Interviewer: The target is a core-binding (CB) domain-containing protein from Thermoprotei.

Target sequence: MKELILLLAREQGGKEPVKISYRDYLNILSDIKKSTPLDLEVKKIYNAYVEKYVNELVTTRILKILKNKNIPKNTIDSEILKFLNAIIKVYTAILQGKILVSNDYRIPVKVLKNYILDQTIARELKIPQKLKKGEVVLMPLRIALPLHILGFVEVEF

Starting binder sequence: SKRRRELRILMLEIRLFGEATKAAFEEEADDDEDEEDKEQRRYAMNLTFPLLVLWALIWYKIDSN

The predicted pose of the binder on its target:
């Protein structure tokens, strides 16, 4: 697990989340597999330390996102970090009284990309079928957040 | 029935998120990308879609209560 420990050290040394490419991820997994002991009792201890370091890595990365609010692109977990950040922002907004949680609560979003929805989906979800770049649309929160994560709309928290 | 309507909405949301995920990641495709870049993009897409399905399922559970 030498590669995992080196990554954790780099992560702890900076303010921005370290970019973890797909190749970096595969190299870390390969190193862990090569280093895993064959003895079952030693293997359990080894796996406990791997989990410990992974938890420290994840925790450190999440704290940086909360402080900097910058999500690195081209890392294996950029979408996960963006999803977590968005959930935390919604939670914060609920506690501030800026949004009311309900099944039909709608929030304003700015459309970032032209997109044409299936007619049945648009009708049933009561959103415009044609999302035009630059328009402000009221969307249910349950739809707005996924489209924000995918880059089709911008939710103002 | 209420349960049938809620299930229909869930299915429509999952379909929407699948189509939107595909569109978002196809837009990021580069003609010059090598095989490793394609694997990373595929990995990112395969990670993203289940998260959006989970989000939809959470709302479905809330509606059922």
């Amino acid at each position: 697990m030498k590669e995992l420990i080196l990554l954790l050290a780099r992560e702890q040394g900076g303010k921005e989340p370290v970019k973890i490419s797909y190749r970096d991820y595969l190299n870390i997994l390969s190193d862990i597999k090569k280093s895993t002991p064959l003895d079952l009792e030693v293997k359990k201890i080894y796996n406990a330390y791997v989990e410990k370091y992974v938890n420290e890595l994840v925790t450190t990365r999440i704290l940086k996102i909360l402080k900097n609010k910058n999500i690195p692109k081209n890392t294996i977990d950029s979408e996960i970090l963006k999803f977590l950040n968005a959930i935390i922002k919604v939670y914060t907004a609920i506690l501030q009284g800026k949004i009311l949680v309900s099944n039909d609560y709608r929030i304003p979003v700015k459309v970032l990309k032209n997109y044409i929805l299936d007619q049945t989906i648009a009708r049933e979800l009561k959103i415009p079928q044609k999302l035009k770049k630059g328009e402000v649309v009221l969307m249910p929160l349950r739809i707005a957040l996924p489209l924000h994560i995918l880059g089709f709309v911008e939710v103002e928290f | 029935s209420k349960r049938r309507r809620e299930l229909r909405i869930l299915m429509l949301e999952i379909r929407l998120f699948g189509e939107a995920t595909k569109a978002a990641f196809e837009e990021e495709a580069d003609d010059d990308e090598d095989e490793e870049d394609k694997e990373q993009r595929r990995y990112a897409m395969n990670l993203t879609f289940p998260l959006l399905v989970l989000w939809a399922l959470i709302w479905y559970k809330i509606d059922s209560n």

Designer: All structures and changes in binding here come from computation, not measurement.

Interviewer: The first trial is E36K in the binder. What happens?

Designer: The predicted effect is neutral, so the starting design remains the reference. E36 forms a salt bridge with target R23, and lysine puts a like charge there instead. That pairing apparently matters little.

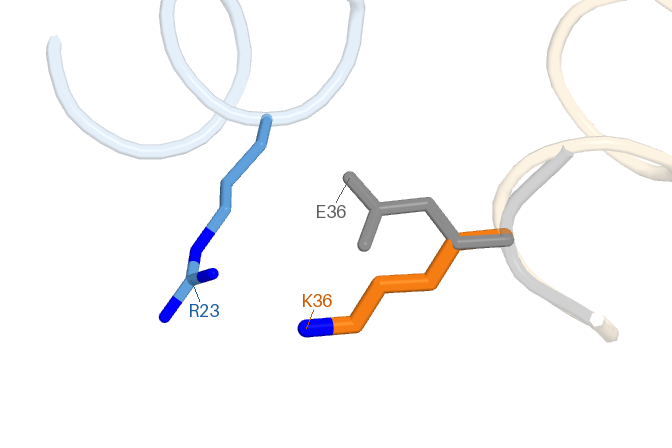
E36K beside target R23, with the old side chain in gray, the new one in orange and the target in blue. These views use one predicted model apiece and draw its polar contacts as dashes; the text goes by what most predictions agree on, which may be fewer bonds.

Interviewer: What about R8H with L12N?

Designer: The modelled interface deteriorates. Binder R8 pairs with target E124, while L12 rests against target I121 and E124. Histidine and asparagine hardly reach those partners. Losing either the charge pair or the nonpolar cover could be responsible.

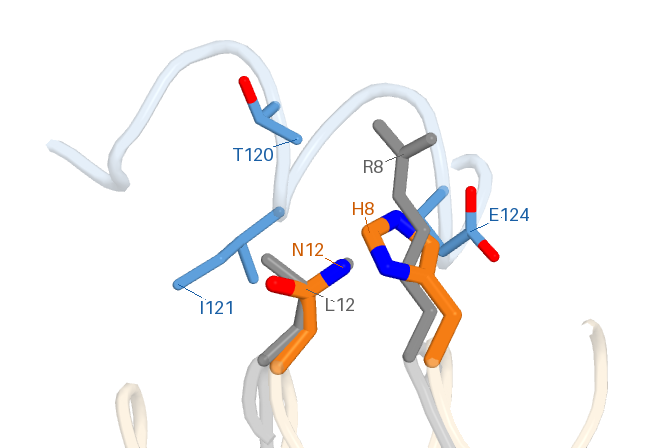
R8H and L12N with target T120, I121 and E124.

Interviewer: And E6R?

Designer: It is expected to neither help nor hurt. Neither side chain keeps a steady contact with the target, which probably explains why reversing the charge is tolerated.

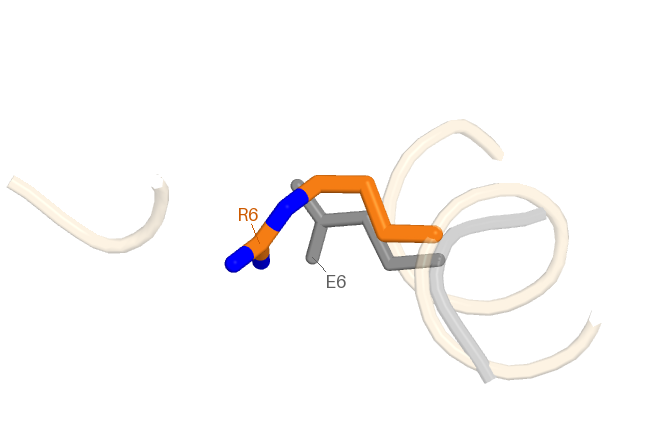
E6R, with no target residue close enough to draw.

Interviewer: How does W59E fare, on the binder's second helix?

Designer: It is predicted to destabilize the complex. The tryptophan lies against target L141 and R142, whereas glutamate keeps only R142. An opposite charge near that arginine seems a poor substitute for a broad ring covering the leucine.

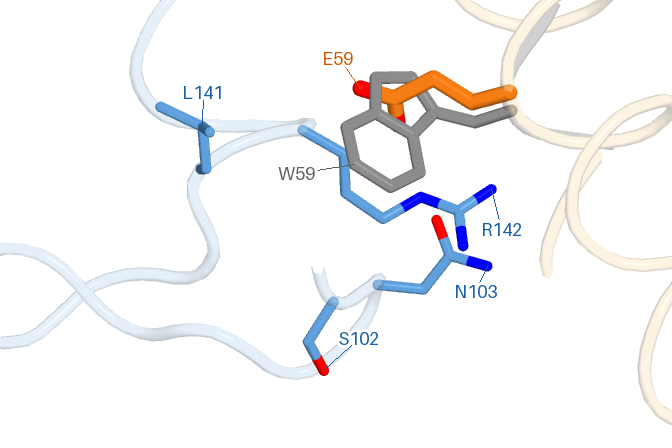
W59E with target S102, N103, L141 and R142.

Interviewer: What comes of Q40S together with L51Q?

Designer: The pair is computed to be unfavorable. Binder position 40 trades packing against target Y22 for a hydrogen bond to its backbone. Position 51 still touches target I80, but now sets a polar amide against a hydrocarbon side chain. That mismatch is a plausible cause, though the mutations aren't separated.

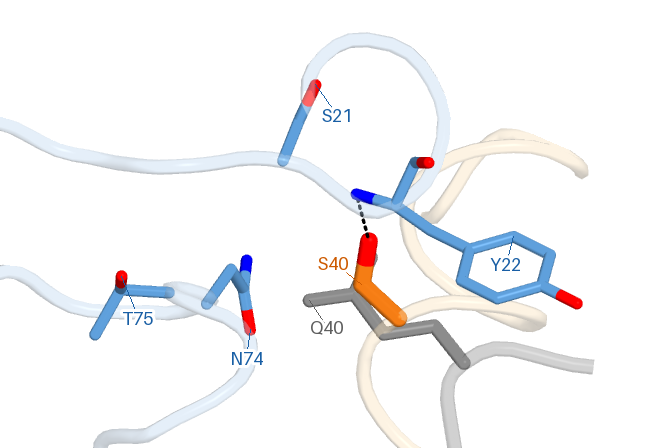
Q40S with target S21, Y22, N74 and T75.

Interviewer: Take E13M with R15E, both on the first helix.

Designer: The modelled interface deteriorates sharply, and no reliable pose emerges. In the reference, binder E13 forms a salt bridge with target R142 and touches L125 and I143, while binder R15 pairs with target D118 and touches I121. Both charge pairs become impossible, but without a pose I can't say what takes their place.

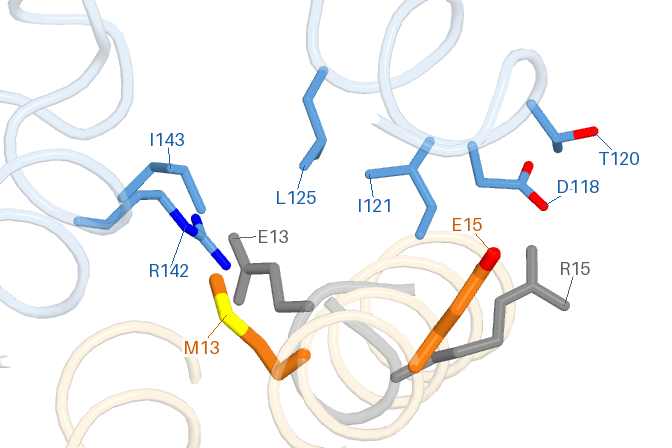
E13M and R15E laid onto the earlier design's pose, with target D118, T120, I121, L125, R142 and I143.

Interviewer: What does W59D do?

Designer: The predicted effect is strongly negative. Like glutamate, aspartate touches target R142 and loses L141. The salt bridges from binder D63 to target R142 and from binder R8 to target E124 also disappear. Both acids fare worse than tryptophan, suggesting that this position needs bulk and nonpolar surface.

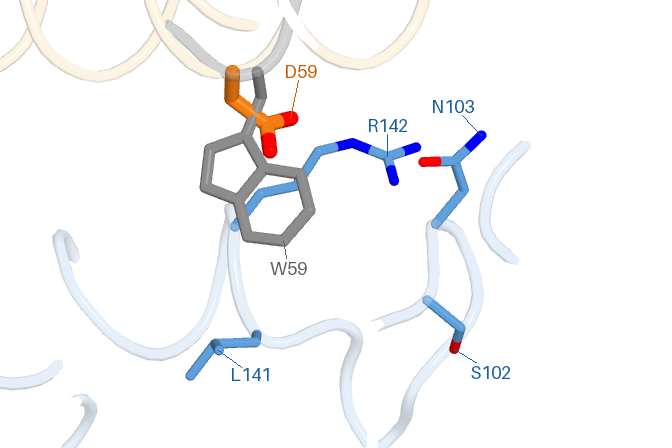
W59D with target S102, N103, L141 and R142.

Interviewer: And L16R combined with F17L?

Designer: They are expected to hurt badly, and the binder can't be placed with confidence. Originally, L16 nestles against target I121 and I143, and F17 against I143 and P146. Bringing a charge into that hydrophobic patch could be costly, as could removing the aromatic ring.

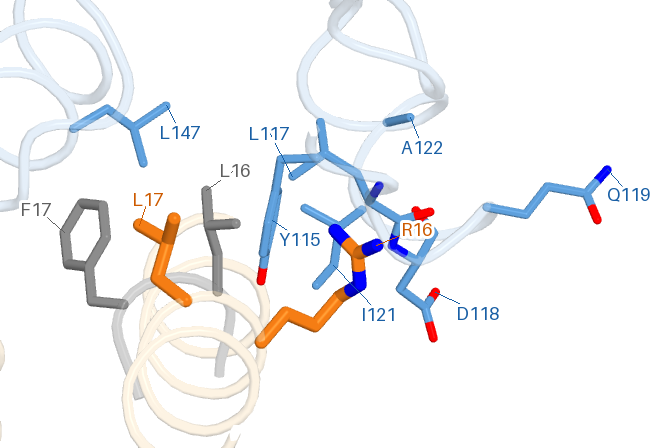
L16R and F17L laid onto the earlier design's pose, with target Y115, L117, D118, Q119, I121, A122 and L147.

Interviewer: How about L12V?

Designer: The modelled interface is essentially unchanged, so we keep the starting design. Valine retains leucine's contacts with target I121 and E124 and also touches L125. A smaller hydrophobic residue seems sufficient here.

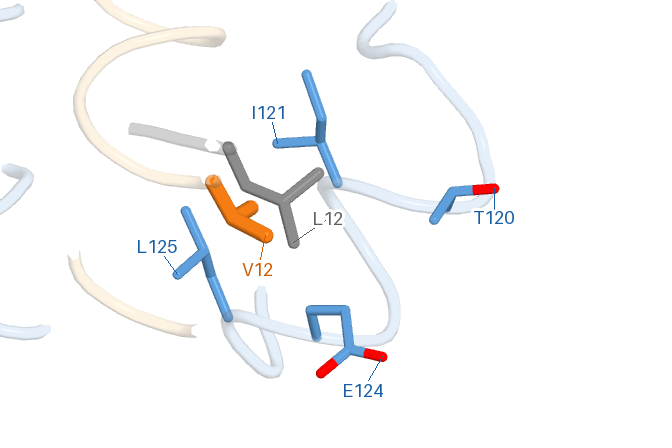
L12V with target T120, I121, E124 and L125.

Interviewer: What is the outcome for E27Q with Y43F?

Designer: They are predicted to stabilize the complex, and this variant becomes the reference. Binder position 27 gives up its salt bridge to target K113. At position 43, phenylalanine meets the same target residues as tyrosine: Y22, Y25 and I76. Shedding the hydroxyl may suit that largely nonpolar site, but this trial can't assign the credit.

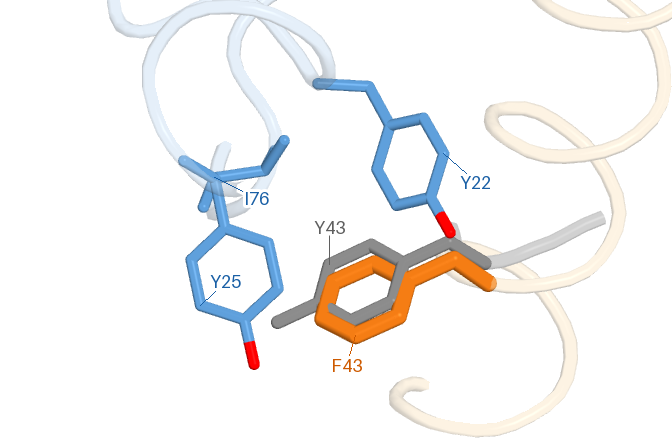
Y43F with target Y22, Y25 and I76.

Interviewer: What does E13M do alone on that reference?

Designer: Its predicted effect is neutral, and it isn't kept. The glutamate touches target L125 and forms a salt bridge with R142, while methionine packs against both. Packing may compensate for the lost charge pair, and this mutation alone seems unlikely to explain the earlier result with R15E.

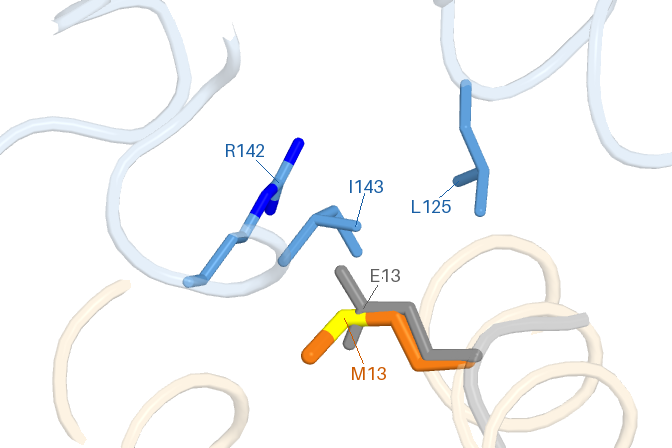
E13M with target L125, R142 and I143.

Interviewer: And A44R?

Designer: The modelled interface improves, making this the new reference. Alanine only grazes target E79. Arginine reaches far enough to form a salt bridge with it and also lies against target I76. The gain plausibly comes from a long side chain serving both a nonpolar neighbor and an acidic one.

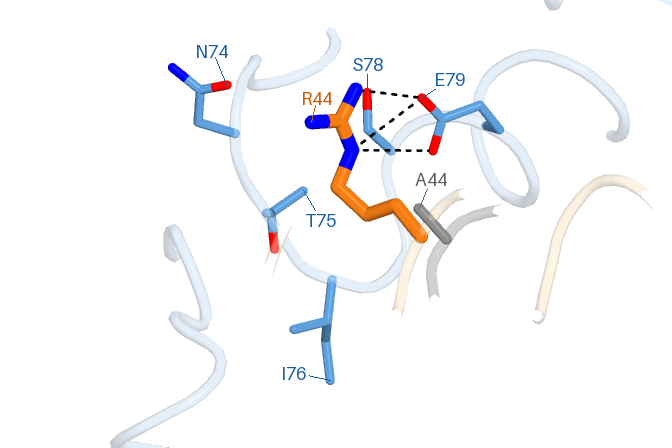
A44R with target N74, T75, I76, S78 and E79.

Interviewer: Q27E restores an original residue. What follows?

Designer: It is computed to make no real difference, so Q27 stays. In the current reference, glutamine hydrogen-bonds to target K113, and glutamate turns that into a salt bridge. Their equivalence suggests that Y43F supplied the earlier gain, although R44 is now present too.

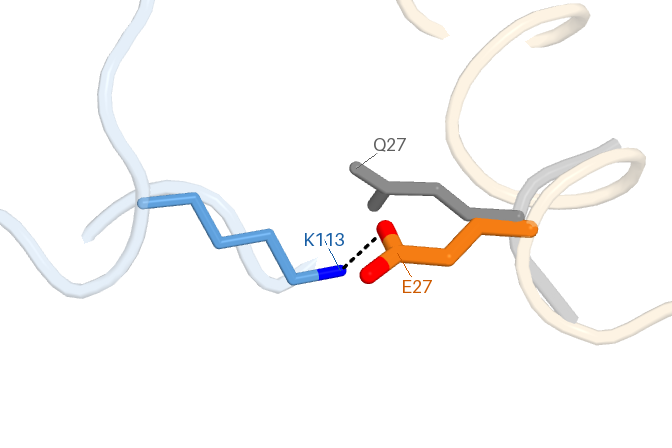
Q27E with target K113.

Interviewer: What about R15E with N46R?

Designer: The predicted stability of the complex holds level. Neither binder position has a lasting target contact, before or after. R15 has already lost its starting contacts in this reference, so there is apparently little to disrupt.

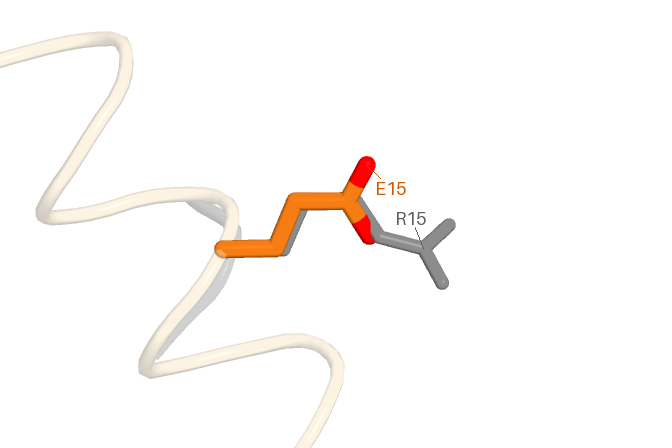
R15E, with no target residue close enough to draw.

Interviewer: And R15E with E36D?

Designer: The predicted effect is again neutral, and the reference stands. Binder position 15 stays out of contact, while the shorter acid at 36 keeps the salt bridge to target R23 but loses the packing. R15E and E13M have now each been tolerated on later references, so their poor showing together remains unexplained.

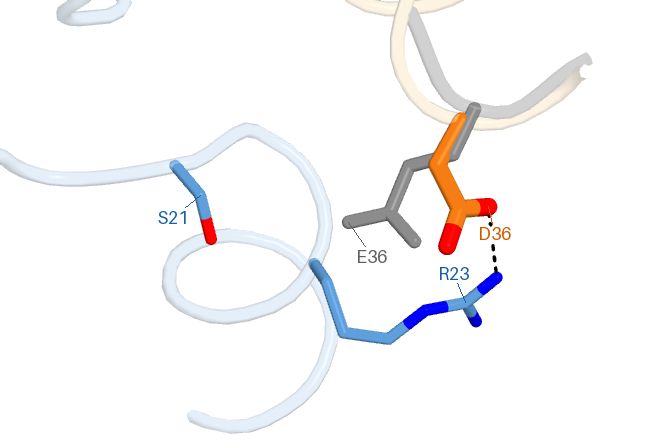
E36D with target S21 and R23.

Interviewer: How does F17K turn out?

Designer: It is computed to be highly unfavorable. Phenylalanine covers target I143 and P146, while lysine retains only P146. I infer that this hydrophobic patch needs a large nonpolar partner and accommodates a charge poorly. F17L may therefore have contributed to the earlier loss alongside L16R.

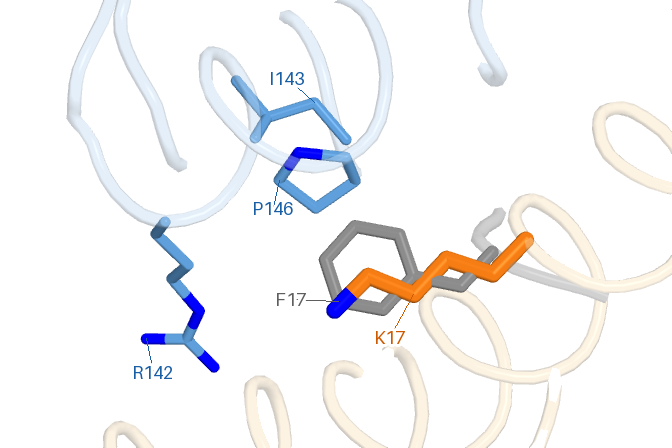
F17K with target R142, I143 and P146.

Interviewer: What happens with E13M and E19P?

Designer: They are predicted to destabilize the complex severely. Methionine replaces the salt bridge to target R142 with packing, and binder position 19 loses a faint touch on target Y115. Binder L16 and F17 both lose target I143, and L16 also loses L117. Since E13M alone was tolerated earlier, proline is the likelier cause: it lacks a backbone amide hydrogen and may distort the first helix.

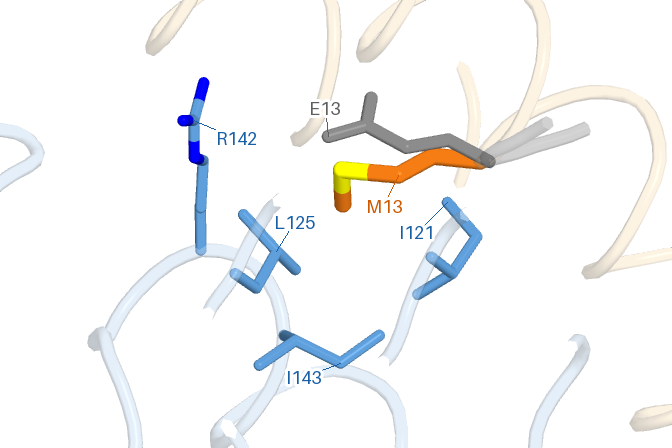
E13M with target I121, L125, R142 and I143.

Interviewer: And F25R with L51M?

Designer: The combination is expected to hurt. Binder F25 leans on target E79, but arginine finds no steady partner despite its opposite charge. Methionine at 51 preserves leucine's contacts with target I80 and F83, while binder W55 and W59 lose target L141. Removing the ring at 25 may matter, though neither mutation appears alone.

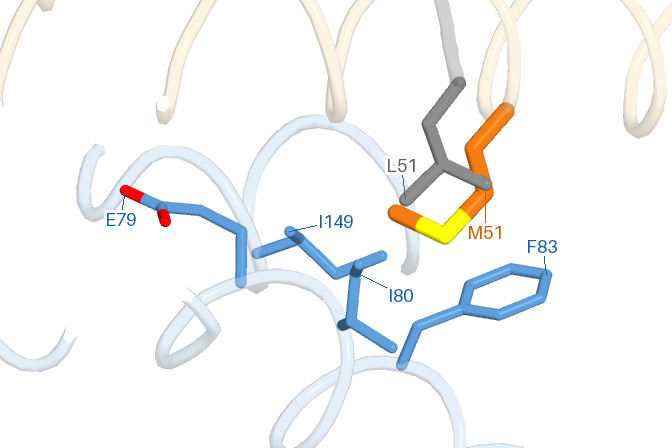
L51M with target E79, I80, F83 and I149.

Interviewer: Which design comes out best overall?

Designer: The one carrying E27Q, Y43F and A44R. Its modelled interface is confidently placed and improves greatly on the start.

Final binder sequence: SKRRRELRILMLEIRLFGEATKAAFEQEADDDEDEEDKEQRRFRMNLTFPLLVLWALIWYKIDSN

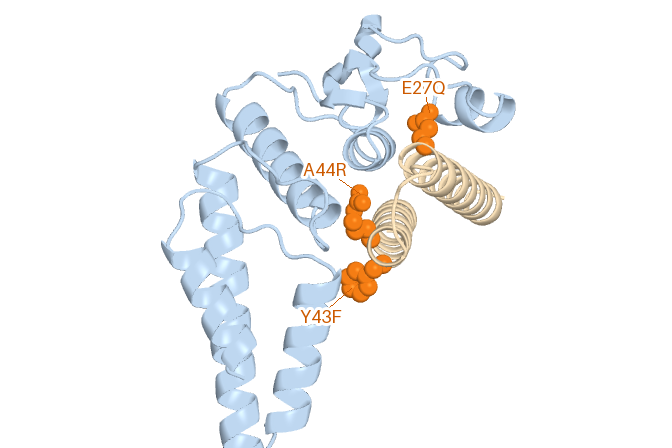
The whole final complex, with the target in pale blue, the binder in pale orange and the side chains that differ from the start as orange spheres.

Interviewer: What does this target want from a binder?

Designer: The predictions favor broad hydrophobic coverage from both helices. On the first, that means leucine or valine at 12 near target I121, with L16 and F17 against the patch formed by target I121, I143 and P146. On the second, they favor F43 against target Y22, Y25 and I76, arginine at 44 reaching target E79, and tryptophan at 59 over target L141 and R142. Binder L52 and W55 also pack around target P146, though neither was varied.

Charge pairs vary in predicted value: adding R44 helps, while those at binder positions 13, 27 and 36 can each be given up. The predictions argue against lysine at 17, acids at 59 and probably proline within the first helix. On the weaker evidence of paired mutations, they also favor keeping R8, F25 and L51, and avoiding polar or charged side chains at 12 and 16.